# Substitutions at the interface of a nanobody with dihydrofolate reductase

Target, dihydrofolate reductase from a marine sediment metagenome: MIVAVDHTGGYANGVTIPWSFEADLKHFKKVTAGNACIMGRKTYDDIANKRREQKPNFRVLLPYRTSYVISKSITEAQGAEVFPNVSAVLETLPNNNQEIYLLGGSRMWIQYLNRAKQIWMTIVPGKYKTNKKFPIEFMKDYEIVEGHKEETDQGELMFVRYVRKVTYYTIQVLDPTARKHLVEHFKERLIKTDSQGITFVEPQKGELKYVKRFGITKRQGLAIE

Starting nanobody (VHH): QVQLVESGGGSVQAGGSLRLSCAASGYTDSIIDTAWFRQAPGKGDERVAVINTGDGSTNYADSVKGRFTISQDNAKNTVYLQMNSLKPEDTALYYCASLSVDGNGGLNMNWGQGTQVTVSS

In silico complex, binder last:
Amino acid sequence: MIVAVDHTGGYANGVTIPWSFEADLKHFKKVTAGNACIMGRKTYDDIANKRREQKPNFRVLLPYRTSYVISKSITEAQGAEVFPNVSAVLETLPNNNQEIYLLGGSRMWIQYLNRAKQIWMTIVPGKYKTNKKFPIEFMKDYEIVEGHKEETDQGELMFVRYVRKVTYYTIQVLDPTARKHLVEHFKERLIKTDSQGITFVEPQKGELKYVKRFGITKRQGLAIE
Amino acid sequence: QVQLVESGGGSVQAGGSLRLSCAASGYTDSIIDTAWFRQAPGKGDERVAVINTGDGSTNYADSVKGRFTISQDNAKNTVYLQMNSLKPEDTALYYCASLSVDGNGGLNMNWGQGTQVTVSS
Repeated sequence: MIVAVDHTGGYANGVTIPWSFEADLKHFKKVTAGNACIMGRKTYDDIANKRREQKPNFRVLLPYRTSYVISKSITEAQGAEVFPNVSAVLETLPNNNQEIYLLGGSRMWIQYLNRAKQIWMTIVPGKYKTNKKFPIEFMKDYEIVEGHKEETDQGELMFVRYVRKVTYYTIQVLDPTARKHLVEHFKERLIKTDSQGITFVEPQKGELKYVKRFGITKRQGLAIE
Repeated sequence: QVQLVESGGGSVQAGGSLRLSCAASGYTDSIIDTAWFRQAPGKGDERVAVINTGDGSTNYADSVKGRFTISQDNAKNTVYLQMNSLKPEDTALYYCASLSVDGNGGLNMNWGQGTQVTVSS
């Protein structure tokens, strides 16, 4: 996830972002370049309208990125691909090392804050009237891992990266048939398979009772290490 | 309006110790985490240590593990950074940043002006 907020966690007033910082735009481009960006319809409209002011006939919404718009009411978006939901986009993306950035808004962030690996957050200087806030109740599940300050003629920005806290579970499955079945069962929750065993995250209800027969080792960590 | 004030910086010889304080004032709300950053001459900012208020867990930059300890005093709204076995490479402006939630569910991120630490060889 990537977002710019004021000191109160506000990111918008209605459909308008009440600030513009060149340093934030450069940071946004640097973080997201070469990657997929998924956004809601209102976020798309804001970006596309600003993009048209500079280049009305643009063919790529965000240069050097692939843009996906979530909507059920439209079928086409200038410079982006339209999908009915985030899951549909994820099914079409290659299973590689490419990052997937959620640009918001709030419904998308609320839906995925428990599943996102990291949050790139820019805190902008100044006091703004905002009526849309970043959903903060989930930040207790995240840890700040890096940040830096940048002085501008409009004040000081702070760029921070939060990474989600996770518990890693490792089980030792000696039977090759059971091992193969469990690897397929964990799917996206599978972290690795090695000499230490099968490592996974986010156990489902009742799942730990089932797998404890293999011996469970657990470790606290970060979703990106 | 939350304010963070660092103190305890100064000059020490290599191998010495300092204790930094990050005092919070104006808080009416819950603190989620507090981190210490440092800004060295000619280098970018580095997250030195973090303490998570909910579970009390801590993490450290590899460069300071075993030498620095972050802790908190909830009664005083103060976070400490105990710095032992200081090296010239630890010379920097040290500042704290804190994430909190206000009574209206708003997110607040604040940081202090910093306190200078200078370690002589």

The site comprised target strands around E143–K149 and E156–Y162, a neighbouring patch of H7–G9, M121 and I123, and the helical residues I136 and M139. The binder's framework and CDR2 lay against the strands, while CDR3 reached the H7 patch and the helix.

Residues are numbered sequentially along each chain, not by an antibody scheme. All structures and effects were computed, and none was confirmed by experiment. Each variant was made by substituting binder residues in the best design so far, called the template, and was compared with it.

## CDR3 and CDR2 against the target strands

The first variant carried M109→Y. In CDR3, M109 hydrogen-bonded through its backbone to target H7 and rested against I123, V160 and Y162. Predicted affinity was about the same, and the template was retained. Tyrosine kept the H7 bonds and contacted target V5, H7, M121 and I123, but binder L107 lost its backbone bonds to target T8 and G9. Gains and losses may have cancelled.

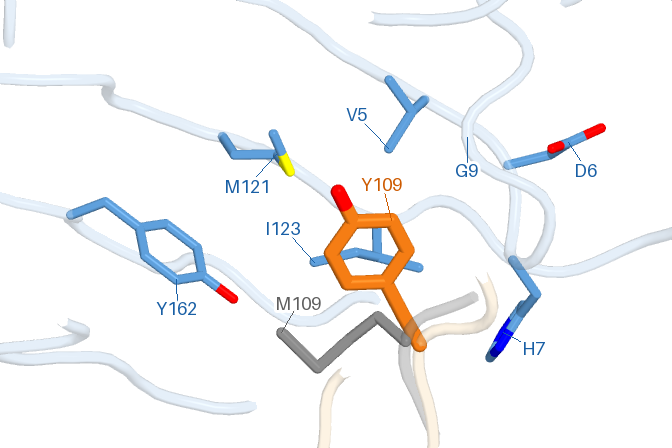
M109→Y near target H7, M121 and I123, with the old side chain gray, the new one orange and target residues blue. Dashes in these pictures mark polar contacts in a single prediction; only those that persist from model to model count as bonds in the text.

V50→W/M109→L paired another substitution at 109 with one in CDR2, where V50 touched target E143 and I144. The pair was predicted to be harmless but offered no advantage and was not kept. W50 lay against target E143 and K165, while L109 preserved the H7 bonds and I123 contact, suggesting that leucine could stand in for methionine.

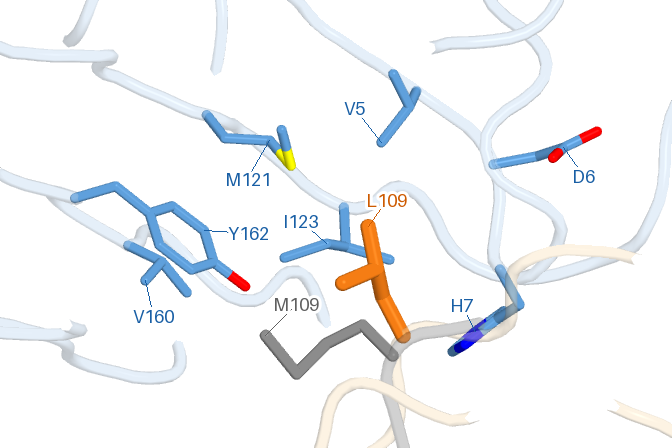
M109→L beside target H7, I123, V160 and Y162.

## CDR1 and CDR3 around Y162 and the helix

D33→H/N108→H altered two marginal contacts: D33 in CDR1 grazed target Y142, I144 and Y162, and N108 in CDR3 brushed H7 and T8. The modelled interaction became stronger, and this variant became the template. H33 packed against target Y162 and hydrogen-bonded to it, while H108 met T8. A polar ring plausibly suited the largely nonpolar surroundings of position 33 better than a carboxylate, although neither substitution was tested alone.

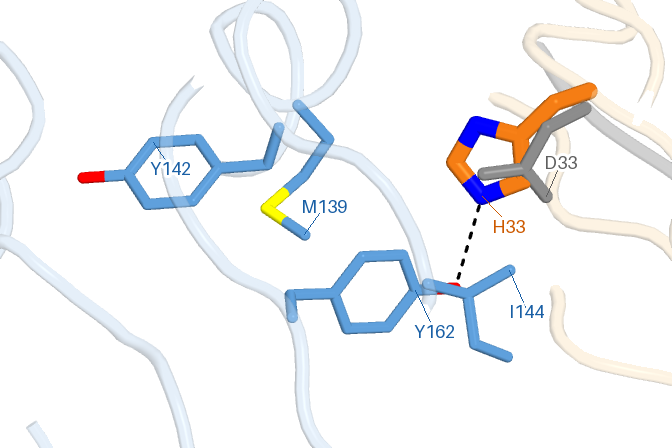
D33→H among target Y142, I144 and Y162.

I32→E replaced a CDR1 residue that leaned on target K140. Predicted affinity was far lower, and no reliable binding arrangement emerged. The contacts did not explain this, since glutamate might have been expected to pair with the lysine.

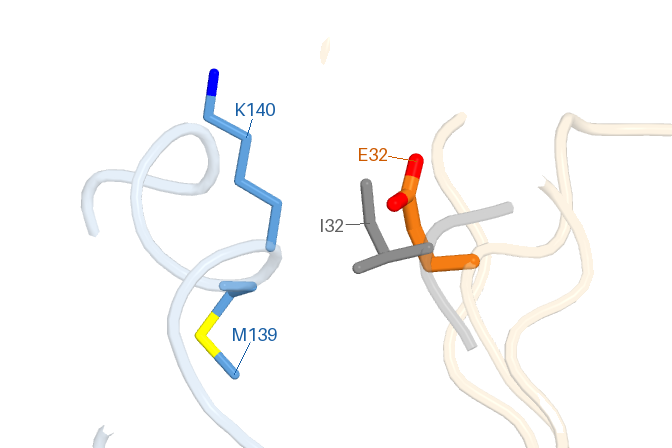
I32→E next to target M139 and K140.

In L99→Y/S100→D, the original leucine contacted target M139 and Y162, whereas the serine had no consistent partner. The pair was predicted to diminish binding greatly, and the nanobody could not be placed with confidence. A bulky ring may have crowded the hydrophobic contact, or the new charge may have disturbed CDR3.

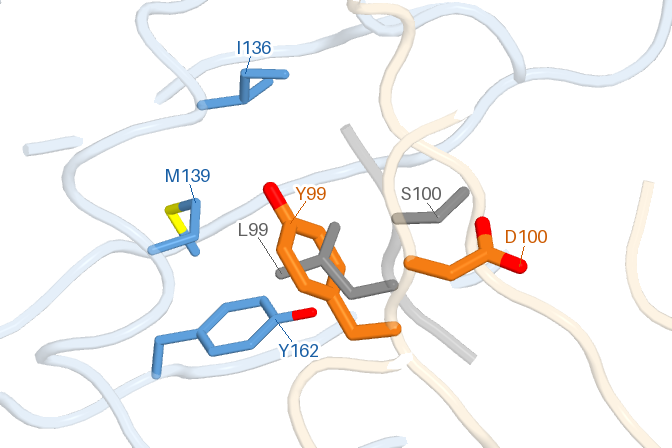
L99→Y/S100→D with target I136, M139 and Y162.

## CDR3 between the H7 loop and I136

G105→S/M109→A changed a glycine that only skimmed target I136 and the methionine that engaged H7 and I123. The modelled interaction weakened. S105 remained peripheral, and A109 still touched I123 but lost the backbone-to-backbone bond with H7. Binder H33 also lost its bond to target Y162. Alanine was possibly too small to keep this segment seated, though the serine could have contributed.

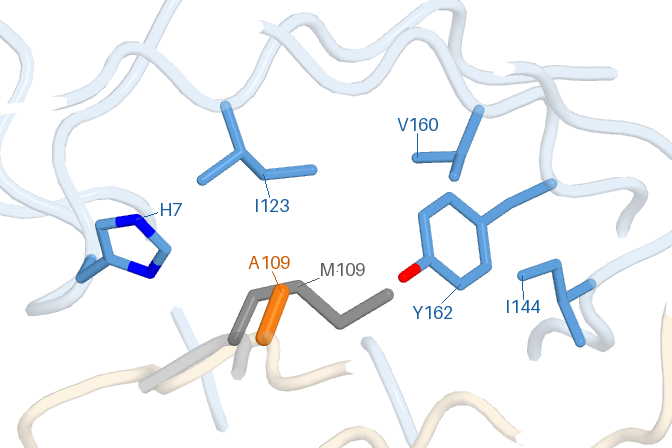
M109→A near target H7, I123 and Y162.

L99→F/L107→P replaced two leucines. L99 lay against target M139 and Y162, while L107 made backbone bonds to T8 and G9 and touched G9, M121 and I136. This combination was predicted to be very harmful. The binder shifted, with F99 contacting target I136, M139 and Y162, and P107 contacting H7, G9 and I136. Binder H33 left target Y162 for the backbone of Y142. The larger ring at 99 may have displaced it.

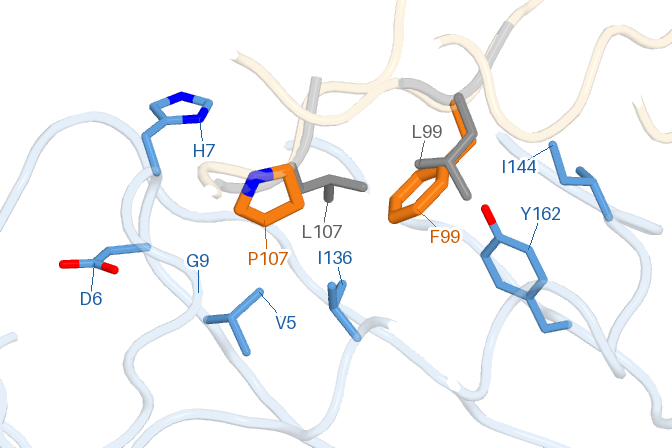
L99→F/L107→P near target H7, G9, I136 and Y162, with the template overlaid on the variant's pose.

A97→S/L107→P combined the same proline with a substitution at A97, which touched target M158. Predicted affinity was higher, and both substitutions entered the template. S97 had no stable contact, and P107 rested on target T8 and I136 without the former backbone bonds. Elsewhere, binder D55 gained a salt bridge to target K165, and binder L99 and M109 reached target I136 and M121, respectively. Proline may have stiffened the loop in a useful shape, although its share was not isolated. The contrast with the preceding variant pointed to F99 as the likelier problem there.

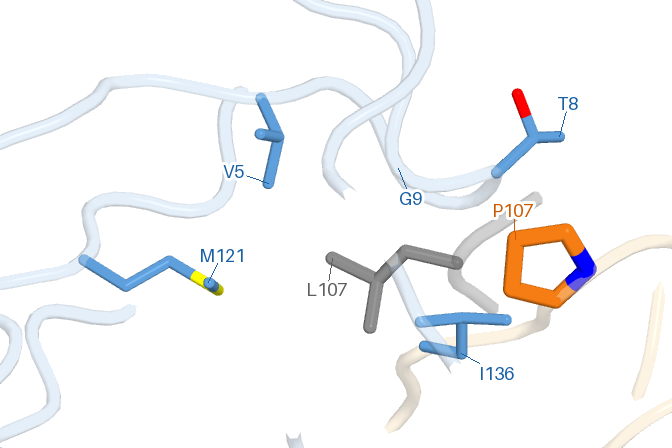
L107→P beside target T8, G9 and I136.

L99→P/M109→R removed side chains that now contacted target I136 and M139, and M121 and I123, respectively. The modelled interaction was much weaker, with no dependable pose. Proline could have distorted the start of CDR3, and arginine would have brought a charge into a hydrophobic patch.

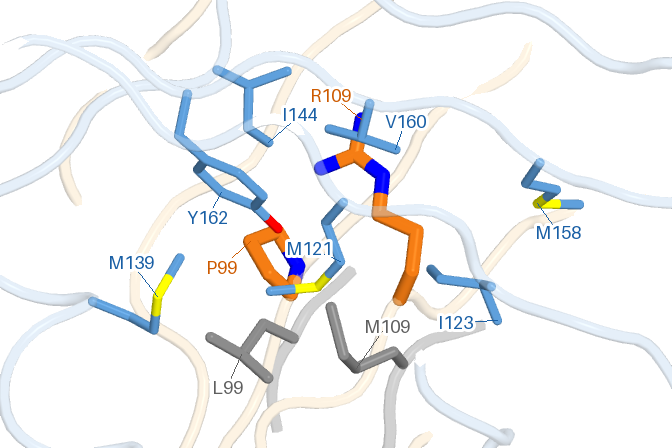
L99→P/M109→R among target M121, I123, M139 and Y162.

P107→Q/M109→V exchanged the proline lying on target T8 and I136 and the methionine lying on M121 and I123. These substitutions were predicted to diminish binding. Q107 kept the I136 contact and hydrogen-bonded to the backbone of target F134. V109 retained H7 and I123 but no longer reached M121, and the bond from binder H33 to target Y162 disappeared. A short side chain at 109, a more flexible loop, or both may have been responsible.

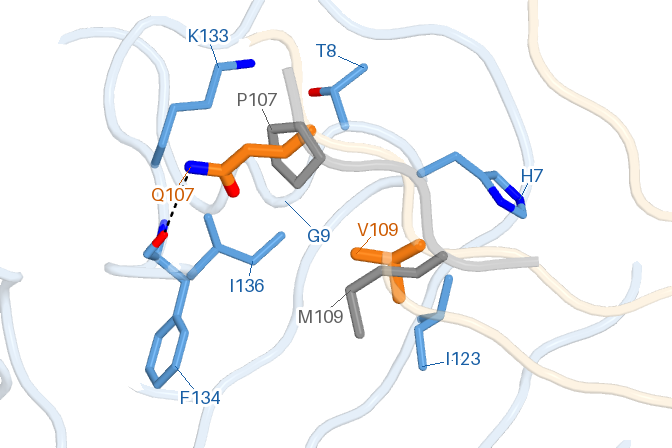
P107→Q/M109→V with target H7, I123, F134 and I136.

## The contacts with Y162 and H7

H33→Y/N110→L replaced two hydrogen-bonding residues, H33 paired with target Y162 and N110 with target H7. Predicted affinity fell sharply, and the binder's placement became uncertain. Leucine could not supply a side-chain hydrogen bond, and tyrosine may have been too long to reproduce the geometry of histidine.

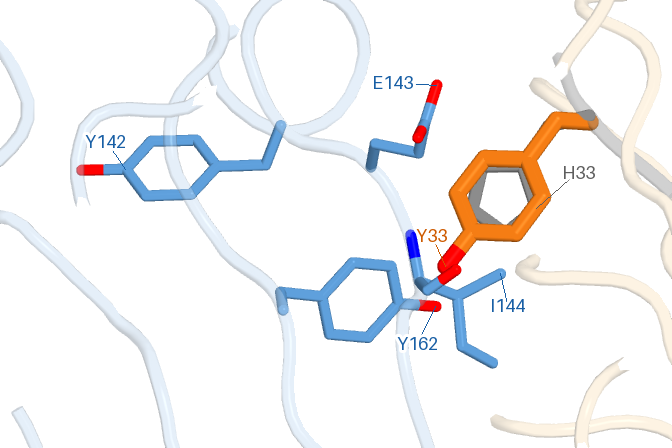
H33→Y near target Y142, I144 and Y162, with the variant overlaid on the template's pose.

M109→Y was then tested in the current template, where methionine bonded through its backbone to target H7 and touched M121 and I123. Here it was predicted to boost binding, and it was carried forward. Y109 kept those interactions and added packing against target H7 and G9. In the starting design, tyrosine had cost the backbone bonds of binder L107. With P107 these were already absent, so the ring probably added contact without the same penalty.

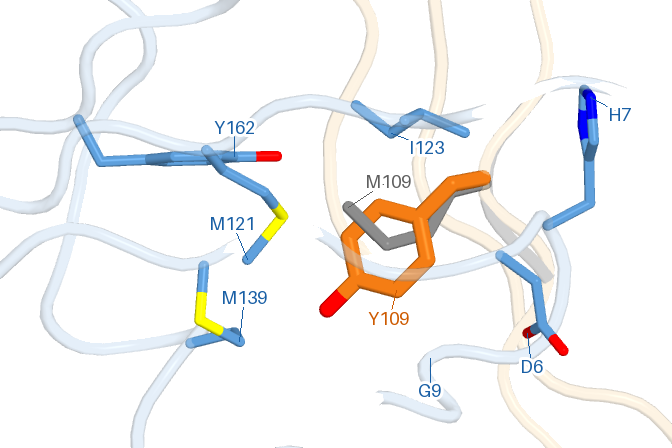
M109→Y among target H7, G9, M121 and I123.

H33→V/S57→E changed the histidine that contacted target I144 and bonded to Y162, along with a CDR2 serine at the fringe of target E143 and K165. The pair was predicted to be strongly harmful and gave no trustworthy pose. Valine could not maintain the hydrogen bond, and glutamate may have been repelled by E143.

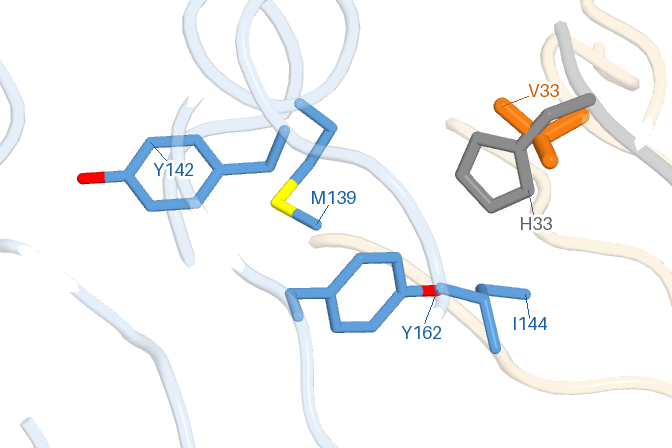
H33→V near target I144 and Y162, with the variant overlaid on the template's pose.

H33→M/N110→S again replaced the partners of target Y162 and H7. The modelled interaction became far weaker, and the complex was poorly defined. Methionine lacked the polar ring, and serine may have been too short to reach H7, but the two effects could not be separated.

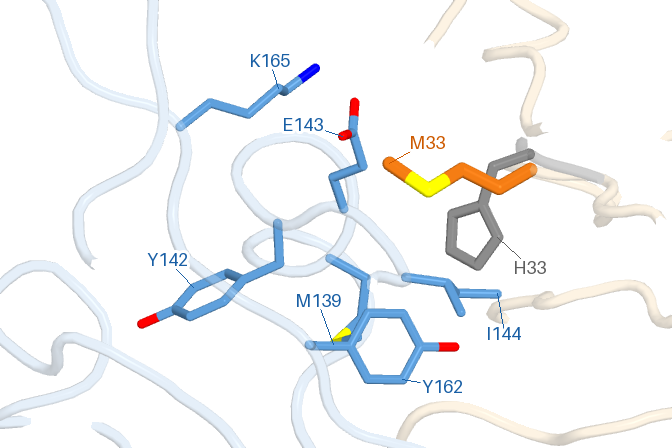
H33→M near target Y142, I144 and Y162, with the variant overlaid on the template's pose.

## The interface as a whole

The best design carried D33→H/A97→S/L107→P/N108→H/M109→Y. Its interface was modelled with confidence, and its predicted affinity was far higher than that of the starting nanobody.

Its sequence was: QVQLVESGGGSVQAGGSLRLSCAASGYTDSIIHTAWFRQAPGKGDERVAVINTGDGSTNYADSVKGRFTISQDNAKNTVYLQMNSLKPEDTALYYCSSLSVDGNGGPHYNWGQGTQVTVSS

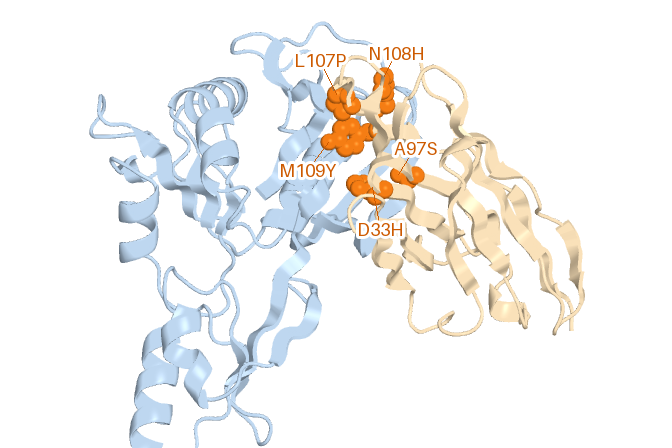
The final complex, with the target pale blue, the binder pale orange and side chains that differ from the start as orange spheres.

The predictions favored a binder with histidine at 33 bonded to target Y162, leucine at 99 against I136 and M139, and asparagine at 110 bonded to H7. Position 109 suited a large, uncharged side chain over target M121 and I123, with its backbone paired to H7. Tyrosine did best there in a loop that also held S97, P107 and H108.

Unvaried binder residues supplied much of the remaining interface. The aromatic F37, Y95 and W111 covered the target strands, the polar R47, N52 and N59 engaged target E143, and D55 paired with K165.

The predictions disfavored glutamate at 32, replacement of H33 or N110, aromatic residues or proline at 99, and small or charged residues at 109. Except at position 32, these cautions rested on paired substitutions.